Substitutions in a minibinder against the universal stress protein NhaX

The binder covered a surface of NhaX from Dialister micraerophilus formed by the last strand of the target chain, the helix and loop preceding it, and part of an earlier helix. The third strand of this 76-residue minibinder paired with the target strand through backbone hydrogen bonds, while its helix lay against the target's neighbouring helix. All structures were modelled, and every effect on binding was judged by a calculated interface score rather than by experiment.

Target sequence: MIMEGGIQMLNYKNILVPYDGSDHARKALEHAIDLAQCSKECKMYIATIFSKAKALKHSEEKSVEELRQIAKDELEKAAAKVPETVKKETIFLEGEPRPELLMLAEEHNCDLIVMGSRGLGPIEGILMGSVSSYLVSHSKAQVYIIK

Starting binder sequence: SFTFIREVNNMKIRVVKDGEDIHIHIPKNFDELSAAERAKNGAVFEKLLKVVLGYDPTMSDEEFERQLQEVVDEAQ

Co-folded model of the target and the binder:
């Protein structure tokens, strides 16, 4: 058995990665990939929850449809960063992040959620406090926040 | 690197800082907690996140630990 850089072997089975294309989400994705590579038989679920309500509040610069397409494109870019040796699935849903992410974690039996400290959806800079605390309170999954 | 490990209300908390990289890890025993305990733990977690988000590279590790410890102390 070989110790890999002082990291003990991990045993996460299903990792949920909320993703909105922000720098914080990209950093979280990189950490999740590392965790998945150190885990035996791990699958990653990279999920974008598009909020039409939030997009409508910001439609002055771009239409809701443009924002939706940007979010879909960012999700595909995220999937492309995952090494071929790591099983992955992308999920694009429209709705409220808190209940949708909880549902996904339960549906896919996720034992870990890796997310950025800021930003879900098309608006960067919004604090993730209510989403992450909701998941800490309601999900069986461990929660890992990357700043 | 700096590591802060505590247990509050049966929730283990691990905060790691390596340079400017900071992460919070909450290992959970969900099935051993009541709904009330889980809600309280969500509130504690939110306060920890605010400390982490307020981290400034000029802040010493001692001051960062002090702020994290205040959250733990208030929750006990």
């Amino acid at each position: 058995m070989i110790m890999e850089g002082g990291i003990q072997m991990l045993n996460y089975k299903n990792i949920l990665v909320p993703y909105d294309g922000s720098d914080h989400a990209r950093k979280a994705l990189e950490h999740a990939i590392d965790l998945a590579q150190c885990s035996k038989e791990c699958k990653m679920y990279i999920a974008t929850i598009f909020s039409k309500a939030k997009a409508l509040k910001h439609s002055e610069e771009k239409s809701v449809e443009e924002l939706r397409q940007i979010a879909k494109d960012e999700l595909e870019k995220a999937a492309a960063k995952v090494p071929e040796t790591v099983k992955k699935e992308t999920i694009f849903l429209e709705g409220e992040p808190r209940p949708e992410l909880l549902m996904l974690a339960e549906e896919h039996n996720c034992d870990l959620i890796v997310m950025g400290s800021r930003g879900l959806g098309p608006i960067e800079g919004i604090l993730m406090g209510s989403v992450s605390s909701y998941l800490v309170s309601h999900s069986k999954a461990q929660v890992y926040i990357i700043k | 690197s700096f590591t802060f490990i505590r247990e509050v209300n049966n929730m283990k908390i691990r905060v790691v800082k390596d340079g400017e990289d900071i992460h919070i890890h909450i290992p959970k025993n969900f099935d051993e907690l009541s709904a009330a305990e889980r809600a309280k733990n969500g509130a504690v977690f939110e306060k920890l996140l605010k400390v982490v988000l307020g981290y400034d590279p000029t802040m010493s590790d001692e001051e960062f630990e002090r702020q994290l410890q205040e959250v733990v102390d208030e929750a006990q």

Round 1. Binder Ile24, whose backbone paired with target Ile145, was changed to Leu. The variant was predicted to bind better and became the best design so far. The pairing persisted and binder Pro27 gained a backbone hydrogen bond to target Gln142, although contacts with target Ile146 and Ser139 were lost. Leucine may have let the strand settle differently.

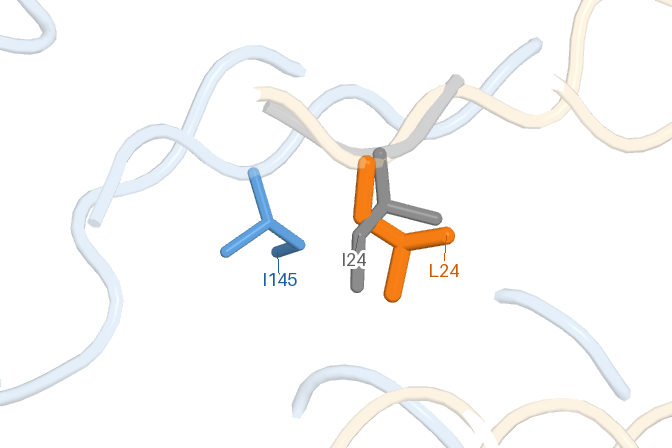
Ile24 to Leu beside target Ile145, with the old side chain gray, the new one orange and target residues blue. In every panel, a dashed line is a polar contact in that particular model; the text counts only contacts that most of the models share.

Round 2. His25 to Leu replaced a strand residue that hydrogen-bonded to target Gln142 and lay against Tyr144. It underperformed in silico and was dropped. Leucine touched target Ile7 and Tyr144, but neither it nor binder Pro27 bonded to Gln142. In this pose, hydrophobic contact apparently did not repay the lost polar ones.

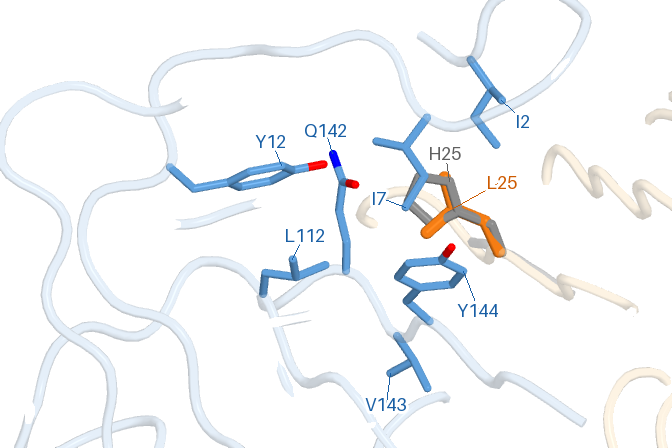
His25 to Leu with target Ile7, Gln142 and Tyr144.

Round 3. In the binder's helix, Glu46, which rested against target Gly129, became Gln. A much weaker binder was expected, and the substitution was discarded. The complex could not be modelled reliably, so no contacts explained the cost of this small chemical change.

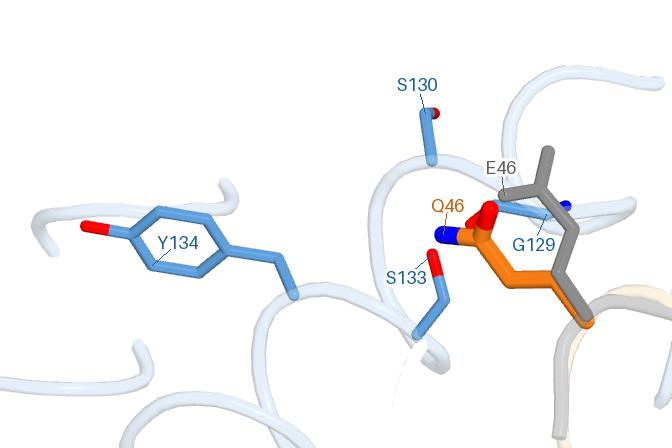
Glu46 to Gln, overlaid on the earlier pose, with target Gly129 and Ser133.

Round 4. Phe45 to His altered a helix residue nestled among target Ser132, Ser133, Val136 and Ile145. The substitution was predicted to be deleterious and was not kept. Histidine retained those neighbours and hydrogen-bonded to Ser132, while binder Pro27 lost its bond to target Gln142. A more polar ring may have suited the valine and isoleucine less well.

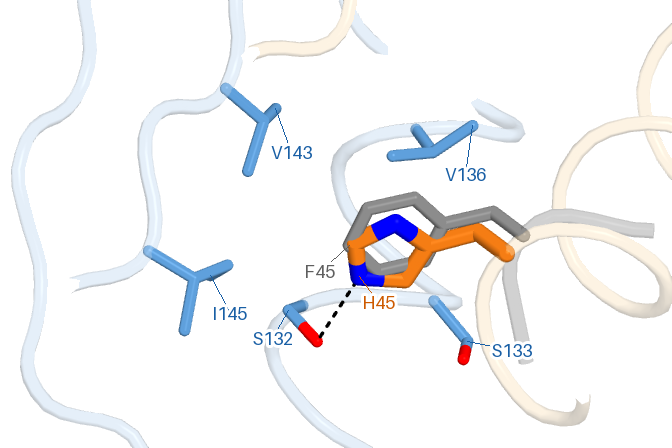
Phe45 to His among target Ser132, Ser133, Val136 and Ile145.

Round 5. Lys12 to Gln was paired with His23 to Val. Lys12 had no lasting target contact, whereas His23 touched target His31 and hydrogen-bonded to Tyr144. The pair was superior by the score and was carried forward. Gln12 stayed off the interface, and Val23 lay against Tyr144. Binder Asp18, Asp21 and Glu46 gained contacts with target His31, Ile146 and Ser133, respectively. Valine favors strands, which may have helped, but neither substitution was tested alone.

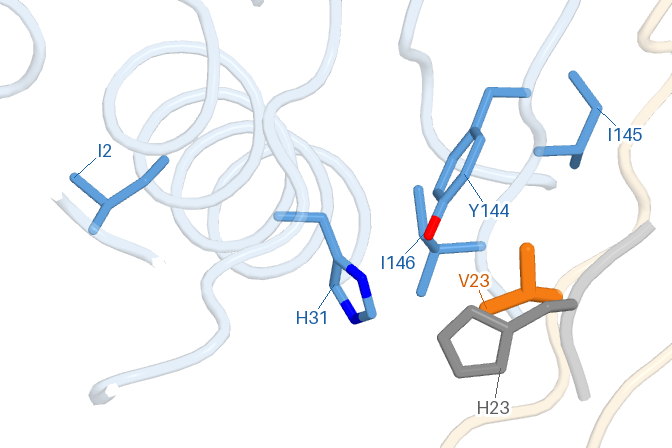
His23 to Val with target His31, Tyr144 and Ile146.

Round 6. Ala39 to Glu, Phe45 to His and Glu46 to Gln were combined in the helix. Ala39 grazed target Ser137, Phe45 sat in the patch around Val136, and Glu46 hydrogen-bonded to Ser133. The variant was predicted to bind worse and was set aside. Glu39 made no lasting contact, and His45 kept only Val136. Gln46 bonded to Ser133 and Ser137, but binder Arg38 lost its bond to the Ser137 backbone. Reduced packing at position 45 was one plausible cause.

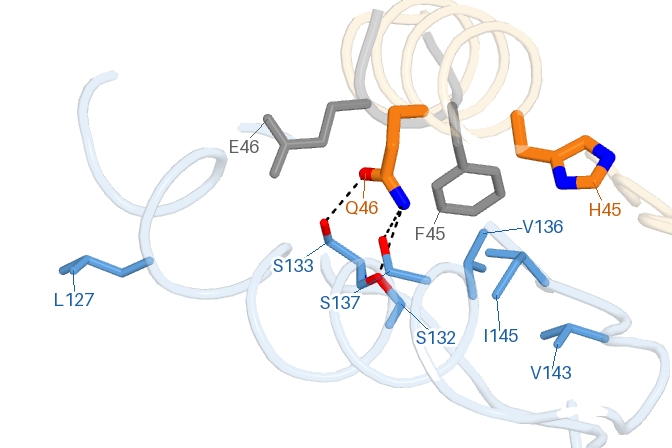
Phe45 to His and Glu46 to Gln with target Ser133, Val136 and Ser137.

Round 7. Asp21 to Glu lengthened a strand residue that formed a salt bridge with target Lys27, hydrogen-bonded to His31 and touched Ile146. The result was far inferior by the score and was rejected. No trustworthy pose emerged. Since the charge was unchanged, the longer side chain may have fitted the existing arrangement poorly.

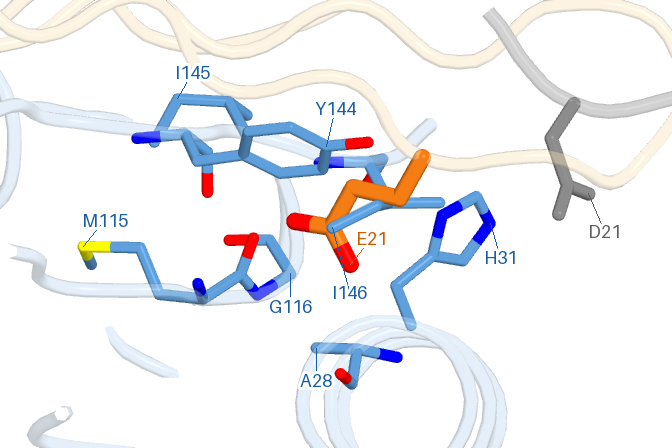
Asp21 to Glu, overlaid on the earlier pose, with target His31 and Ile146.

Round 8. His25 to Leu and Phe45 to His were made together, replacing binder residues that contacted target Gln142 and Tyr144, and the Val136 patch, respectively. The combination was predicted to be neutral and was not adopted. The binder shifted: Leu25 met target Val136 and paired with Val143, while His45 bonded to Ser132. Binder Asp21 left target Lys27 and His31 to Glu20 and paired with Lys147. This new strand register may explain why two earlier penalties did not add up.

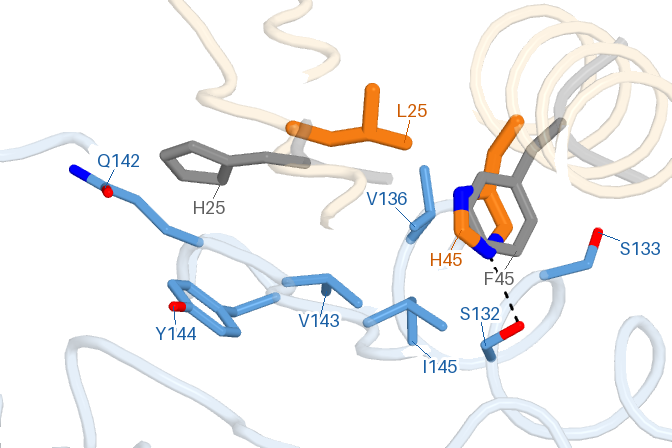
His25 to Leu and Phe45 to His with target Ser132, Val136 and Val143.

Round 9. Asp21 to Glu and His25 to Asn changed the binder's partners for target Lys27 and His31, and for Gln142 and Tyr144. The variant underperformed severely in silico and was abandoned. Its pose was too uncertain to interpret. Glu21 alone had behaved similarly, so the effect of Asn25 remained unknown.

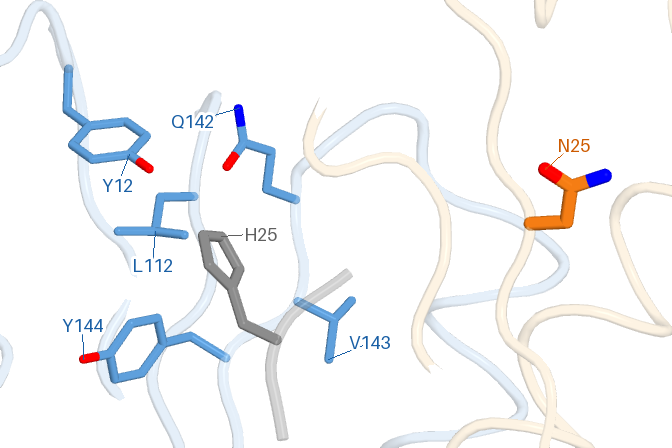
His25 to Asn, overlaid on the earlier pose, with target Gln142 and Tyr144.

Round 10. Ala39, in marginal contact with target Ser137, was changed to Glu alone. Predicted binding was essentially unchanged, and alanine was retained. Glutamate only brushed target Ser137 and His138, and binder Arg38 lost its bond to the Ser137 backbone. The position seemed too peripheral to matter much.

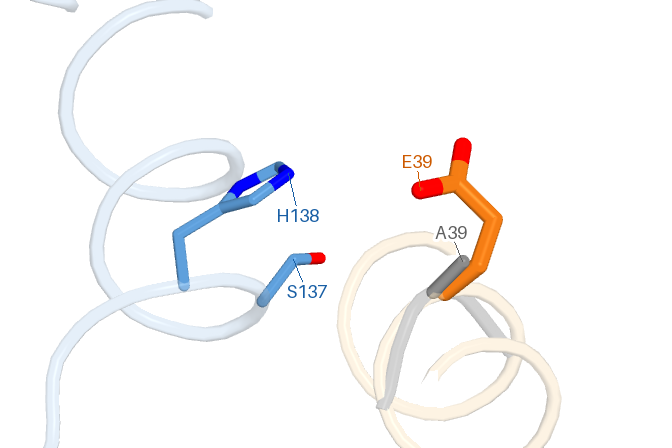
Ala39 to Glu beside target Ser137 and His138.

Round 11. Ile22 to Leu exchanged a strand residue whose backbone paired with target Lys147. The two designs performed comparably in silico, so isoleucine stayed. Leucine preserved the pairing and also leaned on Lys147, suggesting that the backbone mattered more here than side-chain branching.

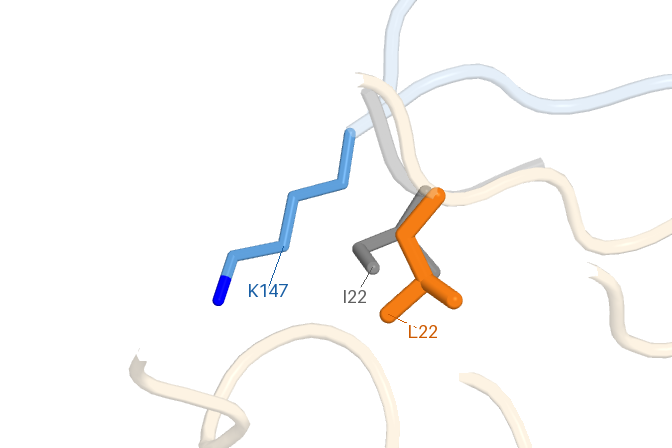
Ile22 to Leu beside target Lys147.

Round 12. Helix residue Lys50, which touched target Leu127, became Leu. The substitution was predicted to be neutral and was left out. Leucine found no stable partner, so its hydrophobicity apparently went unused. Binder Ile22 gained contact with target Lys147, while Asp18 and Glu46 lost theirs with target His31 and Ser133.

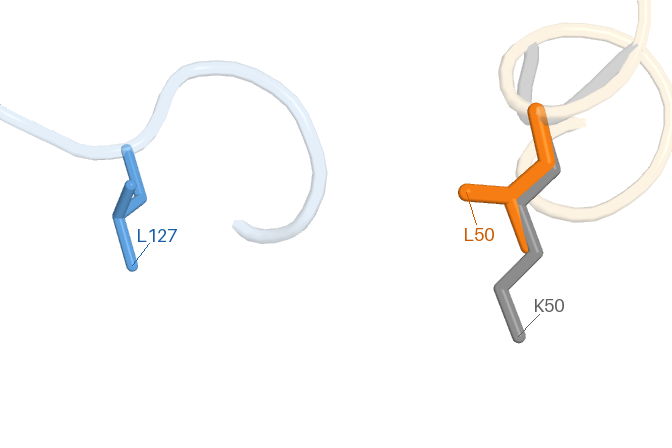
Lys50 to Leu near target Leu127.

Round 13. Leu24 to Met, Arg38 to Lys and Val52 to Phe were introduced together. The original residues paired with target Ile145, hydrogen-bonded to Ser137 and contacted Lys147, respectively. This variant was expected to be a weaker binder and was not retained. Met24 kept the pairing, but Lys38 scarcely reached Ser137. Phe52 spread over target Ile145, Ile146 and Lys147 yet lost the backbone bond to Lys147. Lost hydrogen bonds may have outweighed added packing, though no substitution was isolated.

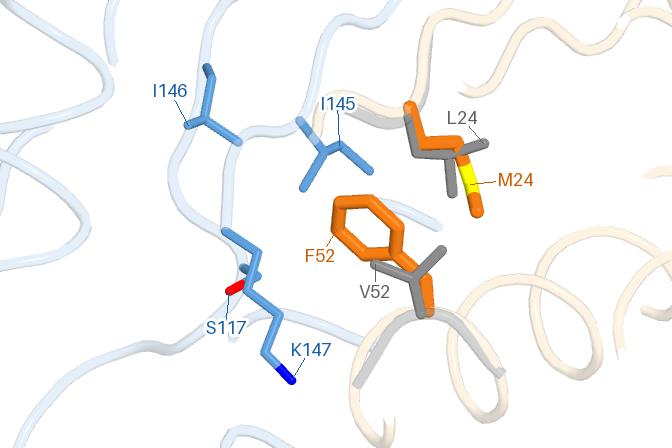
Val52 to Phe and Leu24 to Met with target Ile145, Ile146 and Lys147.

Round 14. His25 to Val accompanied Gly42 to Ala and Leu49 to Asn. His25 contacted target Gln142 and Tyr144, Gly42 skimmed Ser133, Val136 and Ser137, and Leu49 touched Gly129. The variant was equivalent by the score and was not taken further. Ala42 rested on target Ser137, and Asn49 grazed Ile145. The pose shifted as in round 8, with Val25 against target Val136, which may have offered a hydrophobic side chain an alternative site.

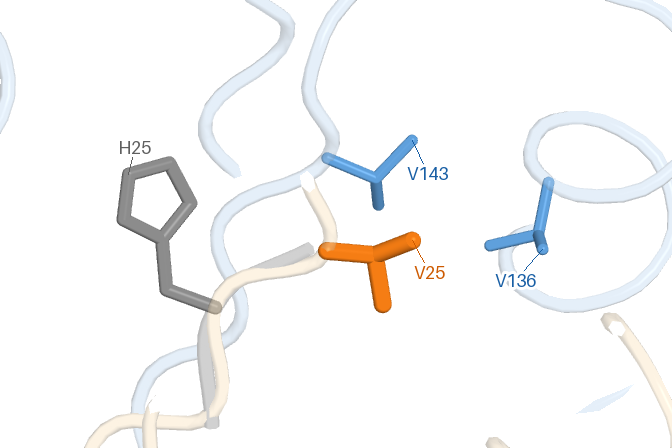
His25 to Val with target Val136 and Val143, the old binder overlaid on the new pose.

Round 15. Asp21 to Glu and His25 to Leu were joined by Leu53 to Glu. Asp21 engaged target Lys27 and His31, His25 engaged Gln142 and Tyr144, and Leu53, in the helix, touched Arg118 and bonded to Lys147. No appreciable change in binding was predicted, and the best design so far stood. The binder again shifted, placing Leu25 against target Val136, while Glu53 bonded to Ser117 and formed a salt bridge with Arg118. Glu21 now paired with target Lys147, a different role that may explain why it was tolerated.

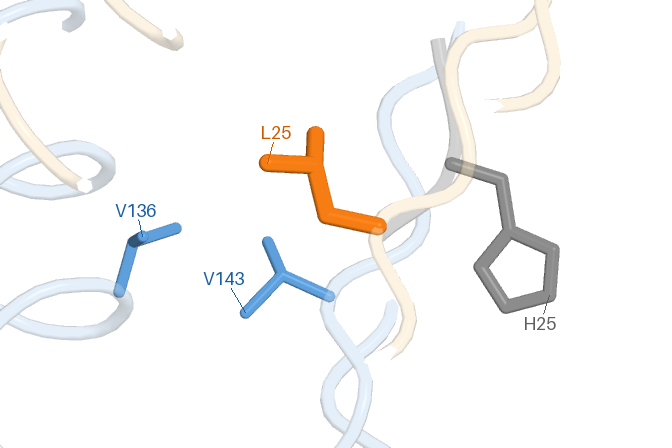
His25 to Leu with target Val136 and Val143, the old binder overlaid on the new pose.

Round 16. Ile13 to Val, Pro27 to Gly and Leu53 to Glu were combined. Ile13 had no lasting target contact, Pro27 made a backbone bond to target Gln142, and Leu53 contacted Arg118 and Lys147. The variant outperformed the best design so far in silico and replaced it. Val13 stayed off the interface, and Gly27 only brushed Gln142. Glu53 kept both partners and added a hydrogen bond to target Ser117, while binder Ile26 and Lys28 settled against target Val136. Glutamate plausibly suited its polar surroundings, and glycine may have relaxed the strand, but their contributions were not separated.

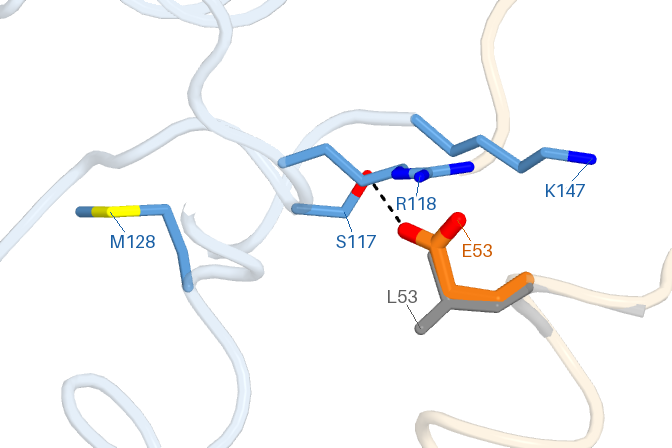
Leu53 to Glu with target Ser117, Arg118 and Lys147.

The round 16 design was the best overall, with a confidently modelled interface, and was predicted to bind far better than the starting binder. It carried Lys12 to Gln, Ile13 to Val, His23 to Val, Ile24 to Leu, Pro27 to Gly and Leu53 to Glu.

Final binder sequence: SFTFIREVNNMQVRVVKDGEDIVLHIGKNFDELSAAERAKNGAVFEKLLKVVEGYDPTMSDEEFERQLQEVVDEAQ

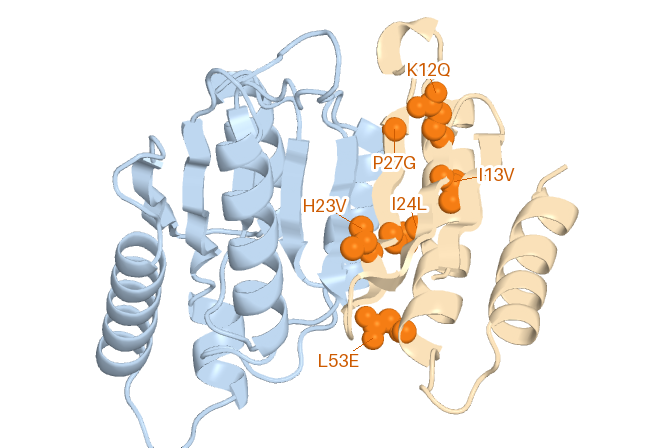
The final complex, with the target pale blue, the binder pale orange and side chains differing from the start as orange spheres.

Overall, the predictions favored a strand pairing binder positions 22, 24 and 26 with target Lys147, Ile145 and Val143, with leucine preferred to isoleucine at 24. In that register, they favored a short acidic residue at 21 for target Lys27 and His31, and histidine at 25 for Gln142. Valine at 23, against target Tyr144, was favored as part of a pair. In the helix, the preferred design had a hydrophobic aromatic ring at 45 against target Val136 and Ile145, arginine at 38 for Ser137, and glutamates at 46 and 53 for Ser133 and Ser117. The predictions argued against Glu21, Leu25, His45 or Gln46 as single substitutions. Combinations that shifted the strand only broke even, as did the substitutions tried alone at 22, 39 and 50.